An arginine in a loop of the target, an SDR family NAD(P)-dependent oxidoreductase from Methanobrevibacter, marked the site studied here. Nearby, a helix ending in lysine and glutamine led into a loop bearing glutamate and tyrosine. The binder was a nanobody, and both chains were numbered sequentially, without an antibody numbering scheme. All structures and binding outcomes were computer predictions, not measurements.

Target sequence: MEKEFGTEVMYAVCDVGDYDSITAAVDKVMDAYGRIDILVNAAGMGNNKMVVDQSNEEWEKHIHIDLSGVYYMCKAVGEIMIKQEYGKIINIGSIHSRVIFPGGGISAYSSAKGGVMNLTKNLAVEWAKYNITVNAIGPAVFKTELTEESLGLPGFMDLIAAYCPAGRLGEPGELDGLAIYLASDASSFCTGQLICVDGGWTAI

Starting nanobody: QVQLVESGGGLVQVGGSLRLSCVVSGSISGRNVMGWYRQAPGKRREMVADINSRGDILYAGSVKGRFTISRDNAKKTSYLQMNNVKPEDTGVYYCRLRQRTVYWGQGTQVTVSS

This is the structural model for those sequences.
């Protein structure tokens, strides 16, 4: 709290599938600080069903949250960043914006992440003149609570060895440097990019 | 090159008014933002108001309704009208111009006394 004033953390409920919820959260930030310089879109949900087993409602929900939600956030915050003539937008994509998991089962997830990549490109082109950069990070498999469960599944590490040249999961913190770079003025000429942090997965 | 010169700072009583001006010398690009930032002792510099070349305005929540930013493009000047000032408005006020890069003025002291 800052010395002074310190660094404070504020909280706001934000349902990215609800534009009114988004604008309310943005308004709270603007009331406190008067500007938004960095947007990170990391909210989303996973999908693990074959198409023949997936309901249309499940499909629509994933597209709504994982694609439309990113669009809504970019729209609401981008209007502010345009007034500022400055902004850094970082969309958390996936390697599945470029490649598909062997065997499939991620149709809604991968379609949404592909859509986010093209949205990233389009916004980067539209907003470059406002000194706004829009980029995506494409993580492969990282150590998390969710992937810890997968470590116990038969054949999971064989899959990693087959498709990830580094032969391992990403460790906590191995995304941080890229996120800091993309959020800083050091990245002022980097826009419209998907940068994968994937141990070489998408290079093969 | 580009220089920014502030004027109008000084001592003002609580509830009073003060008008700051910032004149830009040098080239101004077509897309730019003129603004005012302030820094109290021991605190970080904070945004007060921005106005871009199209006339869009942003205010910090702490000054909204009390302060008004405007600009005169022909004179390359921005103005900050400070009304109903409070003790927490005390600080050094910096003029800011963002175009390709950011330019700052040297600052002008505003002191709100009771």
């Amino acid at each position: 709290m800052e010395k002074e004033f310190g660094t404070e953390v504020m909280y706001a409920v934000c349902d990215v599938g609800d534009y009114d919820s988004i604008t309310a959260a943005v308004d709270k930030v603007m009331d406190a600080y008067g500007r938004i310089d960095i947007l990170v879109n990391a909210a989303g949900m996973g999908n693990n069903k074959m198409v023949v087993d997936q309901s249309n409602e499940e499909w629509e929900k994933h597209i709504h949250i994982d694609l439309s939600g990113v669009y809504y956030m970019c729209k609401a915050v981008g209007e502010i960043m345009i007034k500022q003539e400055y902004g850094k937008i970082i969309n958390i994509g996936s390697i599945h914006s470029r490649v598909i998991f062997p065997g499939g089962g991620i149709s809604a997830y991968s379609s949404a992440k592909g859509g986010v990549m093209n949205l990233t490109k389009n916004l980067a082109v539209e907003w470059a003149k406002y000194n706004i950069t829009v980029n995506a990070i494409g993580p492969a498999v990282f150590k998390t609570e969710l992937t810890e469960e997968s470590l116990g599944l038969p054949g999971f590490m064989d899959l990693i060895a087959a498709y990830c040249p580094a032969g391992r999961l990403g460790e906590p913190g191995e995304l941080d440097g890229l996120a800091i770079y993309l959020a800083s003025d050091a990245s002022s000429f980097c826009t419209g990019q998907l940068i994968c942090v994937d141990g070489g997965w998408t290079a093969i | 090159q580009v220089q920014l010169v502030e004027s109008g700072g000084g001592l003002v009583q609580v509830g009073g008014s003060l008008r700051l001006s910032c004149v830009v010398s040098g080239s101004i690009s077509g897309r730019n933002v003129m603004g005012w930032y302030r820094q109290a002792p021991g605190k970080r510099r904070e945004m007060v108001a921005d106005i871009n070349s199209r006339g869009d305005i942003l205010y910090a929540g702490s000054v909204k309704g009390r302060f008004t930013i405007s600009r005169d493009n022909a004179k390359k000047t921005s103005y900050l009208q400070m009304n109903n000032v409070k003790p927490e408005d005390t600080g050094v006020y910096y003029c800011r111009l963002r175009q390709r890069t950011v330019y700052w003025g040297q600052g002008t002291q505003v002191t709100v006394s009771s």

Every mutation was made in the binder, and each trial was built on and compared with the best design so far, initially the starting nanobody.

The first trial made R31W in CDR1, where the arginine had rested against the target's K129 and Y130, close to the like charge of K129. The mutation was judged likely to be highly detrimental to binding. No reliable pose emerged, and the old contacts did not explain why, since removing a charge beside K129 might have seemed helpful. The arginine's reach and flexibility may have mattered more.

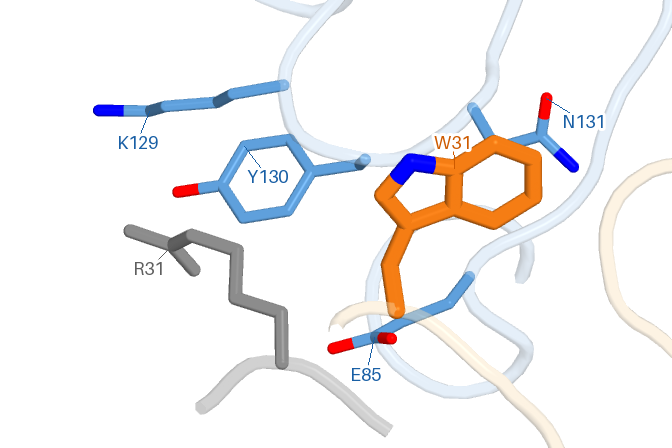
R31W near the target's E85, K129 and Y130, with the old side chain gray, the new one orange and target residues blue. The close-ups each come from a single predicted structure, whose polar contacts are dashed; only those that persist from model to model count as bonds in the text.

Trial 2, R31H+V33Q, changed the same arginine and a CDR1 valine that lay against the target's E85. Predicted binding deteriorated sharply. The variant could not be placed with confidence. Histidine is shorter than arginine and mostly uncharged, while glutamine is longer and more polar than valine, so either could have disturbed the fit.

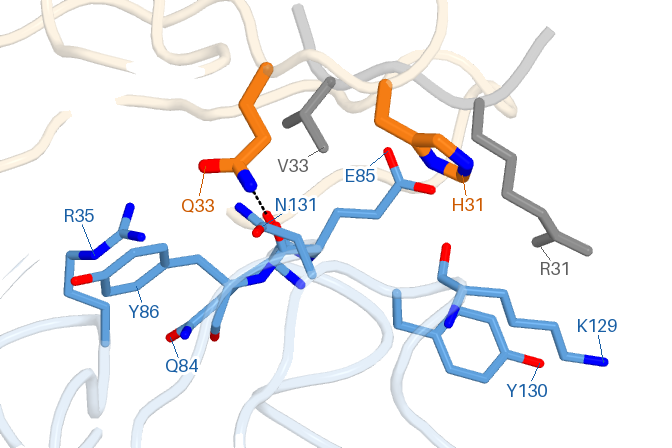
R31H+V33Q beside the target's E85, K129 and Y130.

In trial 3, R31I+R98K, the loss of R31 was paired with a change to the CDR3 arginine that leaned on the target's Y86. The model indicated a much weaker interface and gave no dependable pose. Lysine kept the charge but lacked the flat guanidinium group that suits an aromatic neighbour, although the loss of R31 might alone have sufficed.

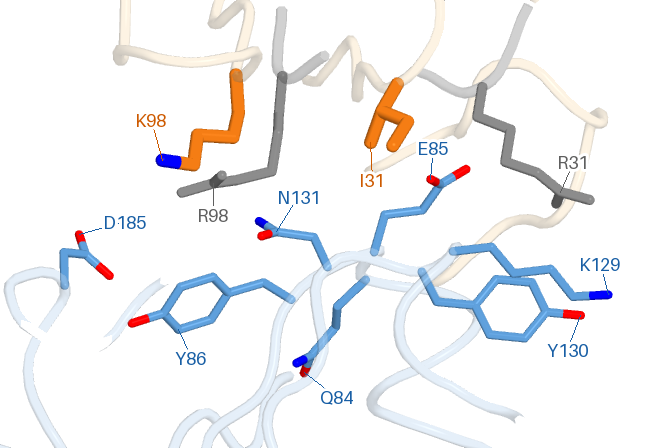
R31I+R98K with the target's Y86, K129 and Y130.

Trial 4 made R54L in CDR2, at an arginine that formed a salt bridge with the target's E85. Here the mutation greatly lowered predicted binding. The complex lost any well-defined arrangement. Leucine cannot pair with a carboxylate, and this single change suggested that the salt bridge helped to anchor the nanobody.

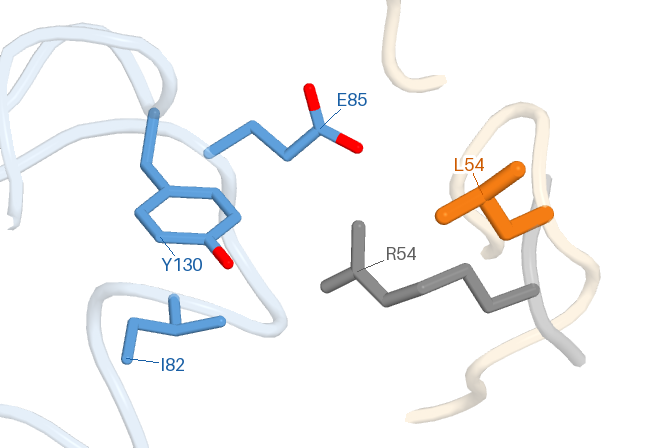
R54L near the target's I82, E85 and Y130.

Trial 5, R54E+L58T, reversed that charge and shortened a CDR2 leucine that sat against the target's K83 and Q84. The pair was expected to be strongly detrimental. No trustworthy pose was found. Glutamate would probably repel E85 and threonine offers less nonpolar surface, but their effects could not be separated.

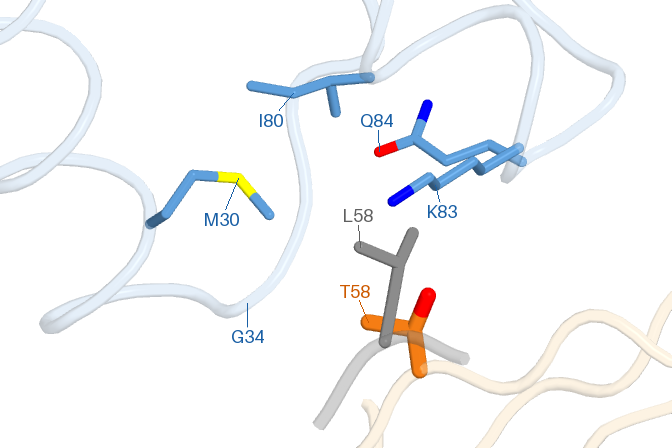
L58T among the target's M30, K83 and Q84.

Trial 6 introduced R54Y+Y59N, replacing the partner of the target's E85 and a CDR2 tyrosine that only grazed its G34. Computed binding fell steeply, and the binder's position became uncertain. Tyrosine can donate a hydrogen bond but has no positive charge, so the missing salt bridge was again a plausible cause.

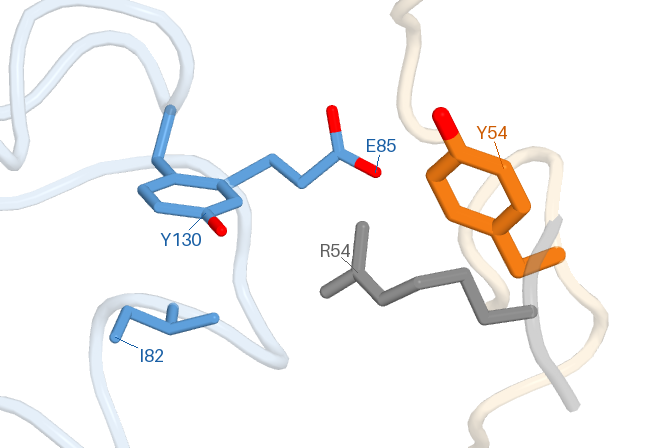
R54Y beside the target's I82, E85 and Y130.

Trial 7, R31A+R100L, removed the arginine lying on the target's K129 and Y130 and a CDR3 arginine with no consistent target contact. According to the model, the interface was greatly weakened. No convincing complex formed. Position 31 was the likelier cause, which hinted that excess bulk was not the only way to upset it.

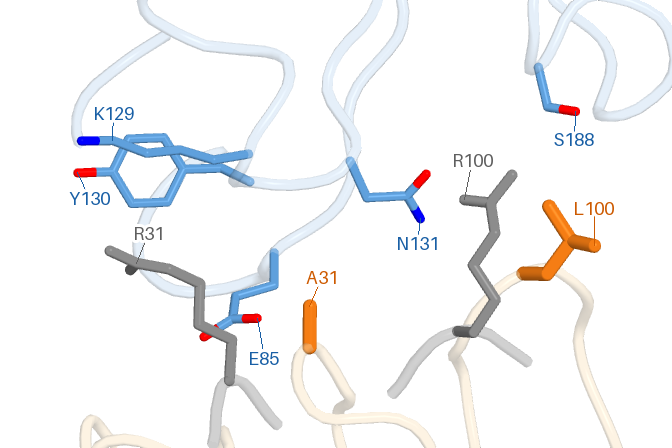
R31A+R100L with the target's K129, Y130 and S188.

Trial 8 combined N52D+R54L in CDR2, where the asparagine had brushed the target's I82 and K83 and the arginine had paired with E85. Here predicted binding dropped a long way, again without a settled pose. An aspartate near K83 evidently did not make up for R54L, and its own effect remained unknown.

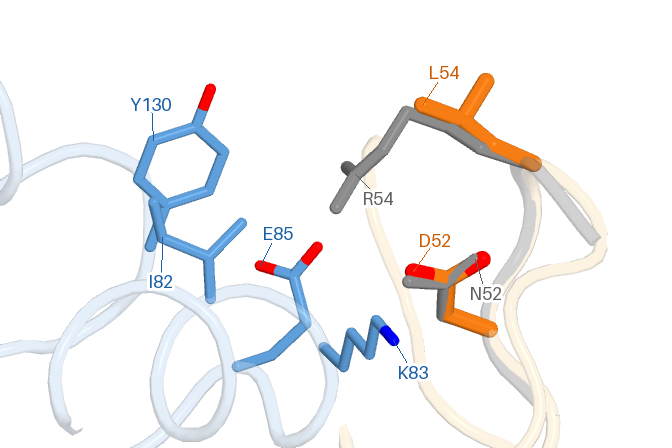
N52D+R54L laid onto the earlier design's pose, near the target's I82, K83 and E85.

Trial 9, V33D+L58I, altered the valine against the target's E85 and the leucine against its K83 and Q84. These mutations were likely to be very harmful to binding. The model offered no reliable placement. Aspartate may have been repelled by E85, and isoleucine, which branches nearer the backbone, may have fitted less well than leucine.

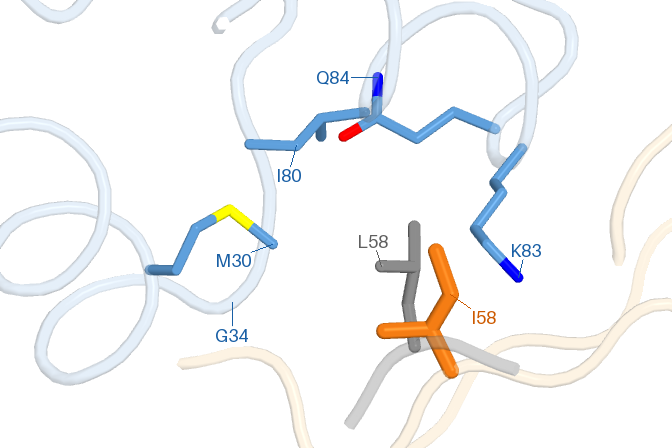
L58I against the target's M30, K83 and Q84.

Trial 10 made D56E+Y59Q in CDR2, where the aspartate had rested on the target's K83 and the tyrosine had lightly touched G34. Predicted binding improved, and this variant became the best design so far. E56 still lay against K83, while Q59 skimmed both M30 and G34 of the target. A longer acidic side chain may have suited the lysine, but no salt bridge appeared there, and neither mutation could be credited alone. In this design the binder's R31 also formed a salt bridge with E85.

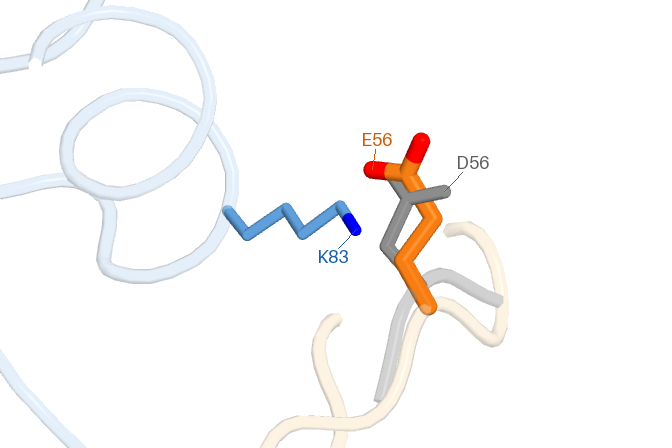
D56E next to the target's K83.

Trial 11, R31Y+L58W, placed aromatic rings at the arginine now contacting the target's E85 and Y130 and at the leucine on K83 and Q84. The model pointed to a far weaker interface, with no credible pose. Tyrosine gave up the charge near E85, and tryptophan may have been too large to lie against the helix.

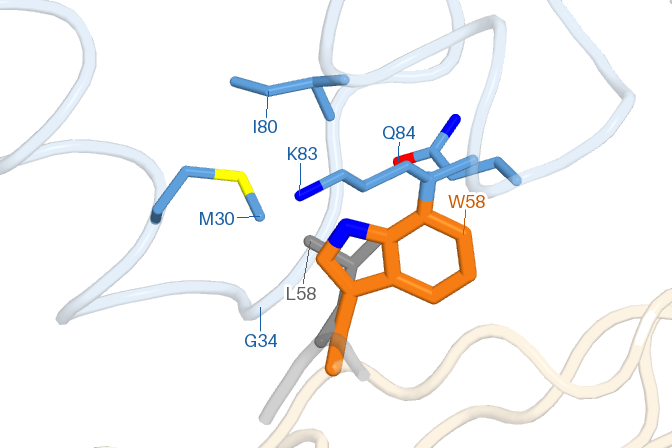
L58W among the target's M30, K83 and Q84.

Trial 12, V33Q+R54T, changed the valine, now against the target's Q84 and E85, and the arginine paired with E85. Here the computed binding was much lower, and the pose was unresolved. Threonine, short and neutral, could not replace the salt bridge, which left the role of glutamine unclear.

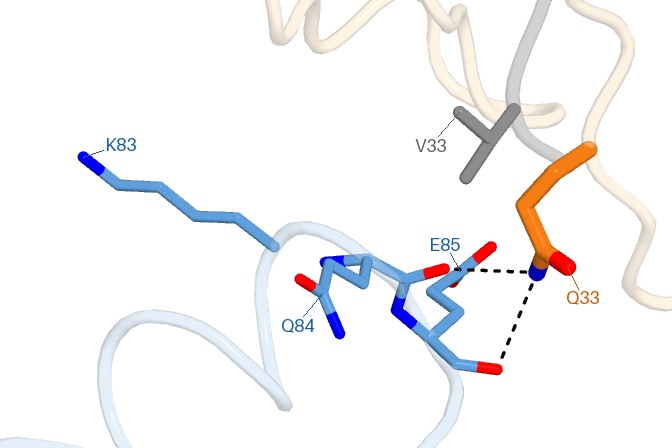
V33Q beside the target's K83, Q84 and E85.

Trial 13 made E56R+R98G, at the glutamate on the target's K83 and the arginine on its Y86. The combination was predicted to be severely detrimental. No pose could be trusted. Arginine would have brought a like charge to K83, while glycine removed the side chain covering Y86 and may have loosened CDR3.

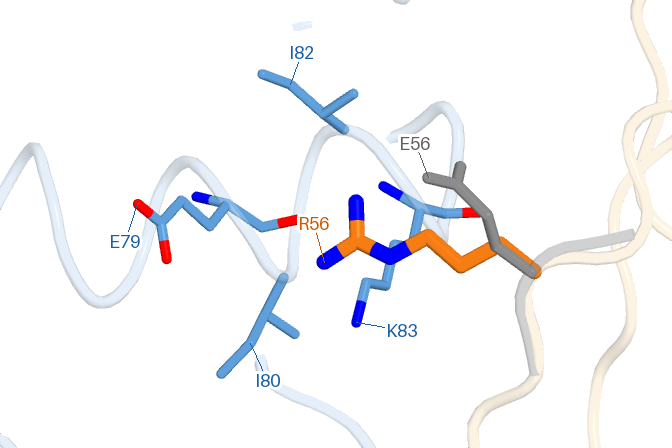
E56R laid onto the earlier design's pose, near the target's E79 and K83.

Trial 14 made L58V alone, shortening the side chain that met the target's K83 and Q84. Predicted binding deteriorated, though a pose was retained. V58 touched Q84 but no longer K83. The binder's N52 gained a contact with E85, while its G61 lost a backbone hydrogen bond to the target's D31. Leucine's length probably helped to seat this stretch of the nanobody.

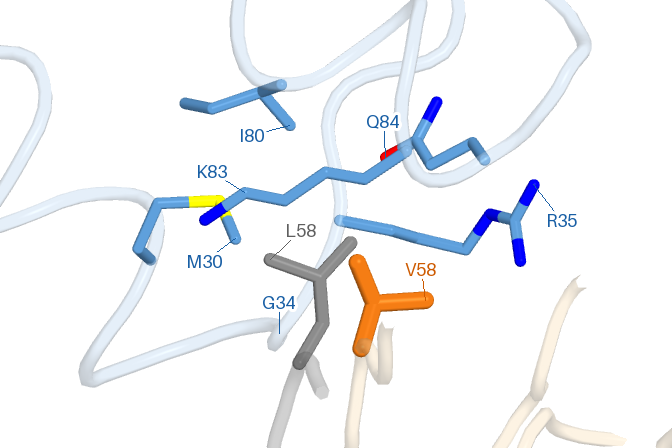
L58V near the target's K83 and Q84.

Trial 15, V33A+R96Y, trimmed the valine on the target's Q84 and E85 and replaced a CDR3 arginine lying close to the like charge of the target's R35. The model indicated a stronger interface, and both mutations were carried forward. Y96 formed a hydrogen bond with R35, and A33 touched only E85. The binder's Y37 now also pressed against R35 and its L58 reached M30, although R31 lost its salt bridge with E85. Exchanging repulsion for a hydrogen bond was a plausible explanation, but alanine may have contributed.

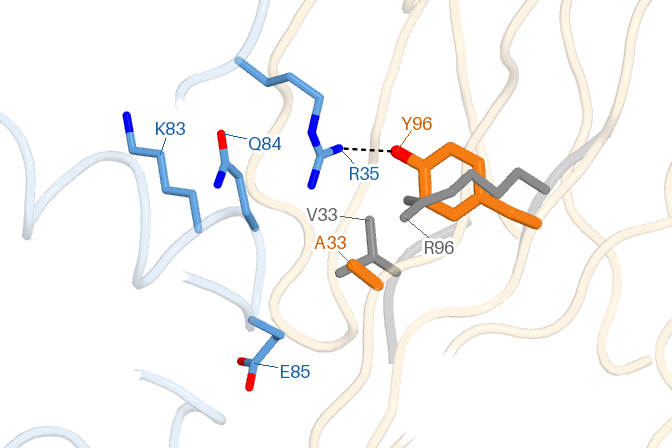
V33A+R96Y with the target's R35, Q84 and E85.

Trial 16 made D50I in CDR2, at an aspartate that formed a salt bridge with the target's R35. Here the mutation raised predicted binding and was kept. I50 settled against the target's Q84, while the binder's Y37 lost its packing against R35 but retained its hydrogen bond. Burying a carboxylate is costly, and with R96 gone and two tyrosines bonding to R35, a nonpolar contact may have been worth more than the salt bridge.

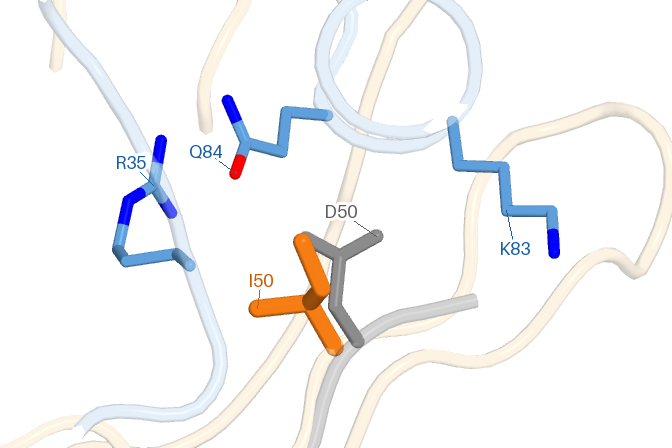
D50I near the target's R35, K83 and Q84.

The best design overall carried V33A+D50I+D56E+Y59Q+R96Y. It was predicted to bind far better than the starting nanobody, and its interface was modelled with confidence.

Final nanobody: QVQLVESGGGLVQVGGSLRLSCVVSGSISGRNAMGWYRQAPGKRREMVAIINSRGEILQAGSVKGRFTISRDNAKKTSYLQMNNVKPEDTGVYYCYLRQRTVYWGQGTQVTVSS

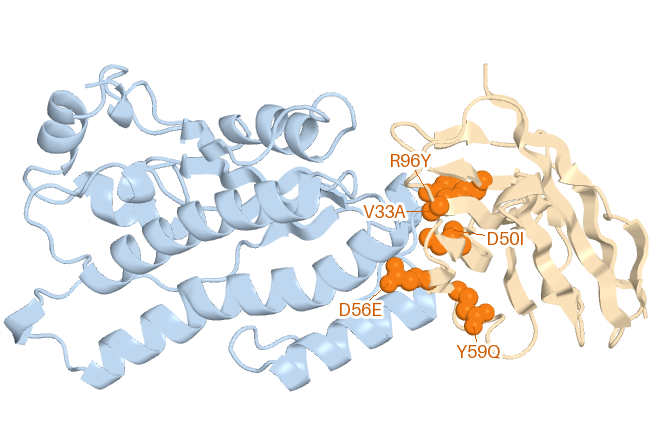
The final complex, with the target pale blue, the binder pale orange and side chains differing from the start as orange spheres.

Taken together, the predictions favored two binder arginines around the target's E85. R54 supplied a salt bridge to it and a hydrogen bond to the backbone of I82, while R31 lay across E85, K129 and Y130. Every variant lacking either arginine fared far worse in the model, although only R31W and R54L were tested alone. The binder's R98, on E85 and Y86, also seemed worth keeping, on weaker evidence.

Around the target's R35, the predictions favored neutral hydrogen-bonding partners, the binder's Y37 and Y96, with M47 packed alongside. Along the neighbouring helices they favored isoleucine at binder position 50 against Q84, at least once Y96 was present, and leucine at 58 against M30, K83 and Q84. An acidic residue at 56 and a small nonpolar one at 33 accompanied the best results, though neither was tested in isolation. The changes to avoid were replacing R31 or R54, shortening L58 and, more tentatively, putting a negative charge beside E85 or a positive one beside K83 or R35.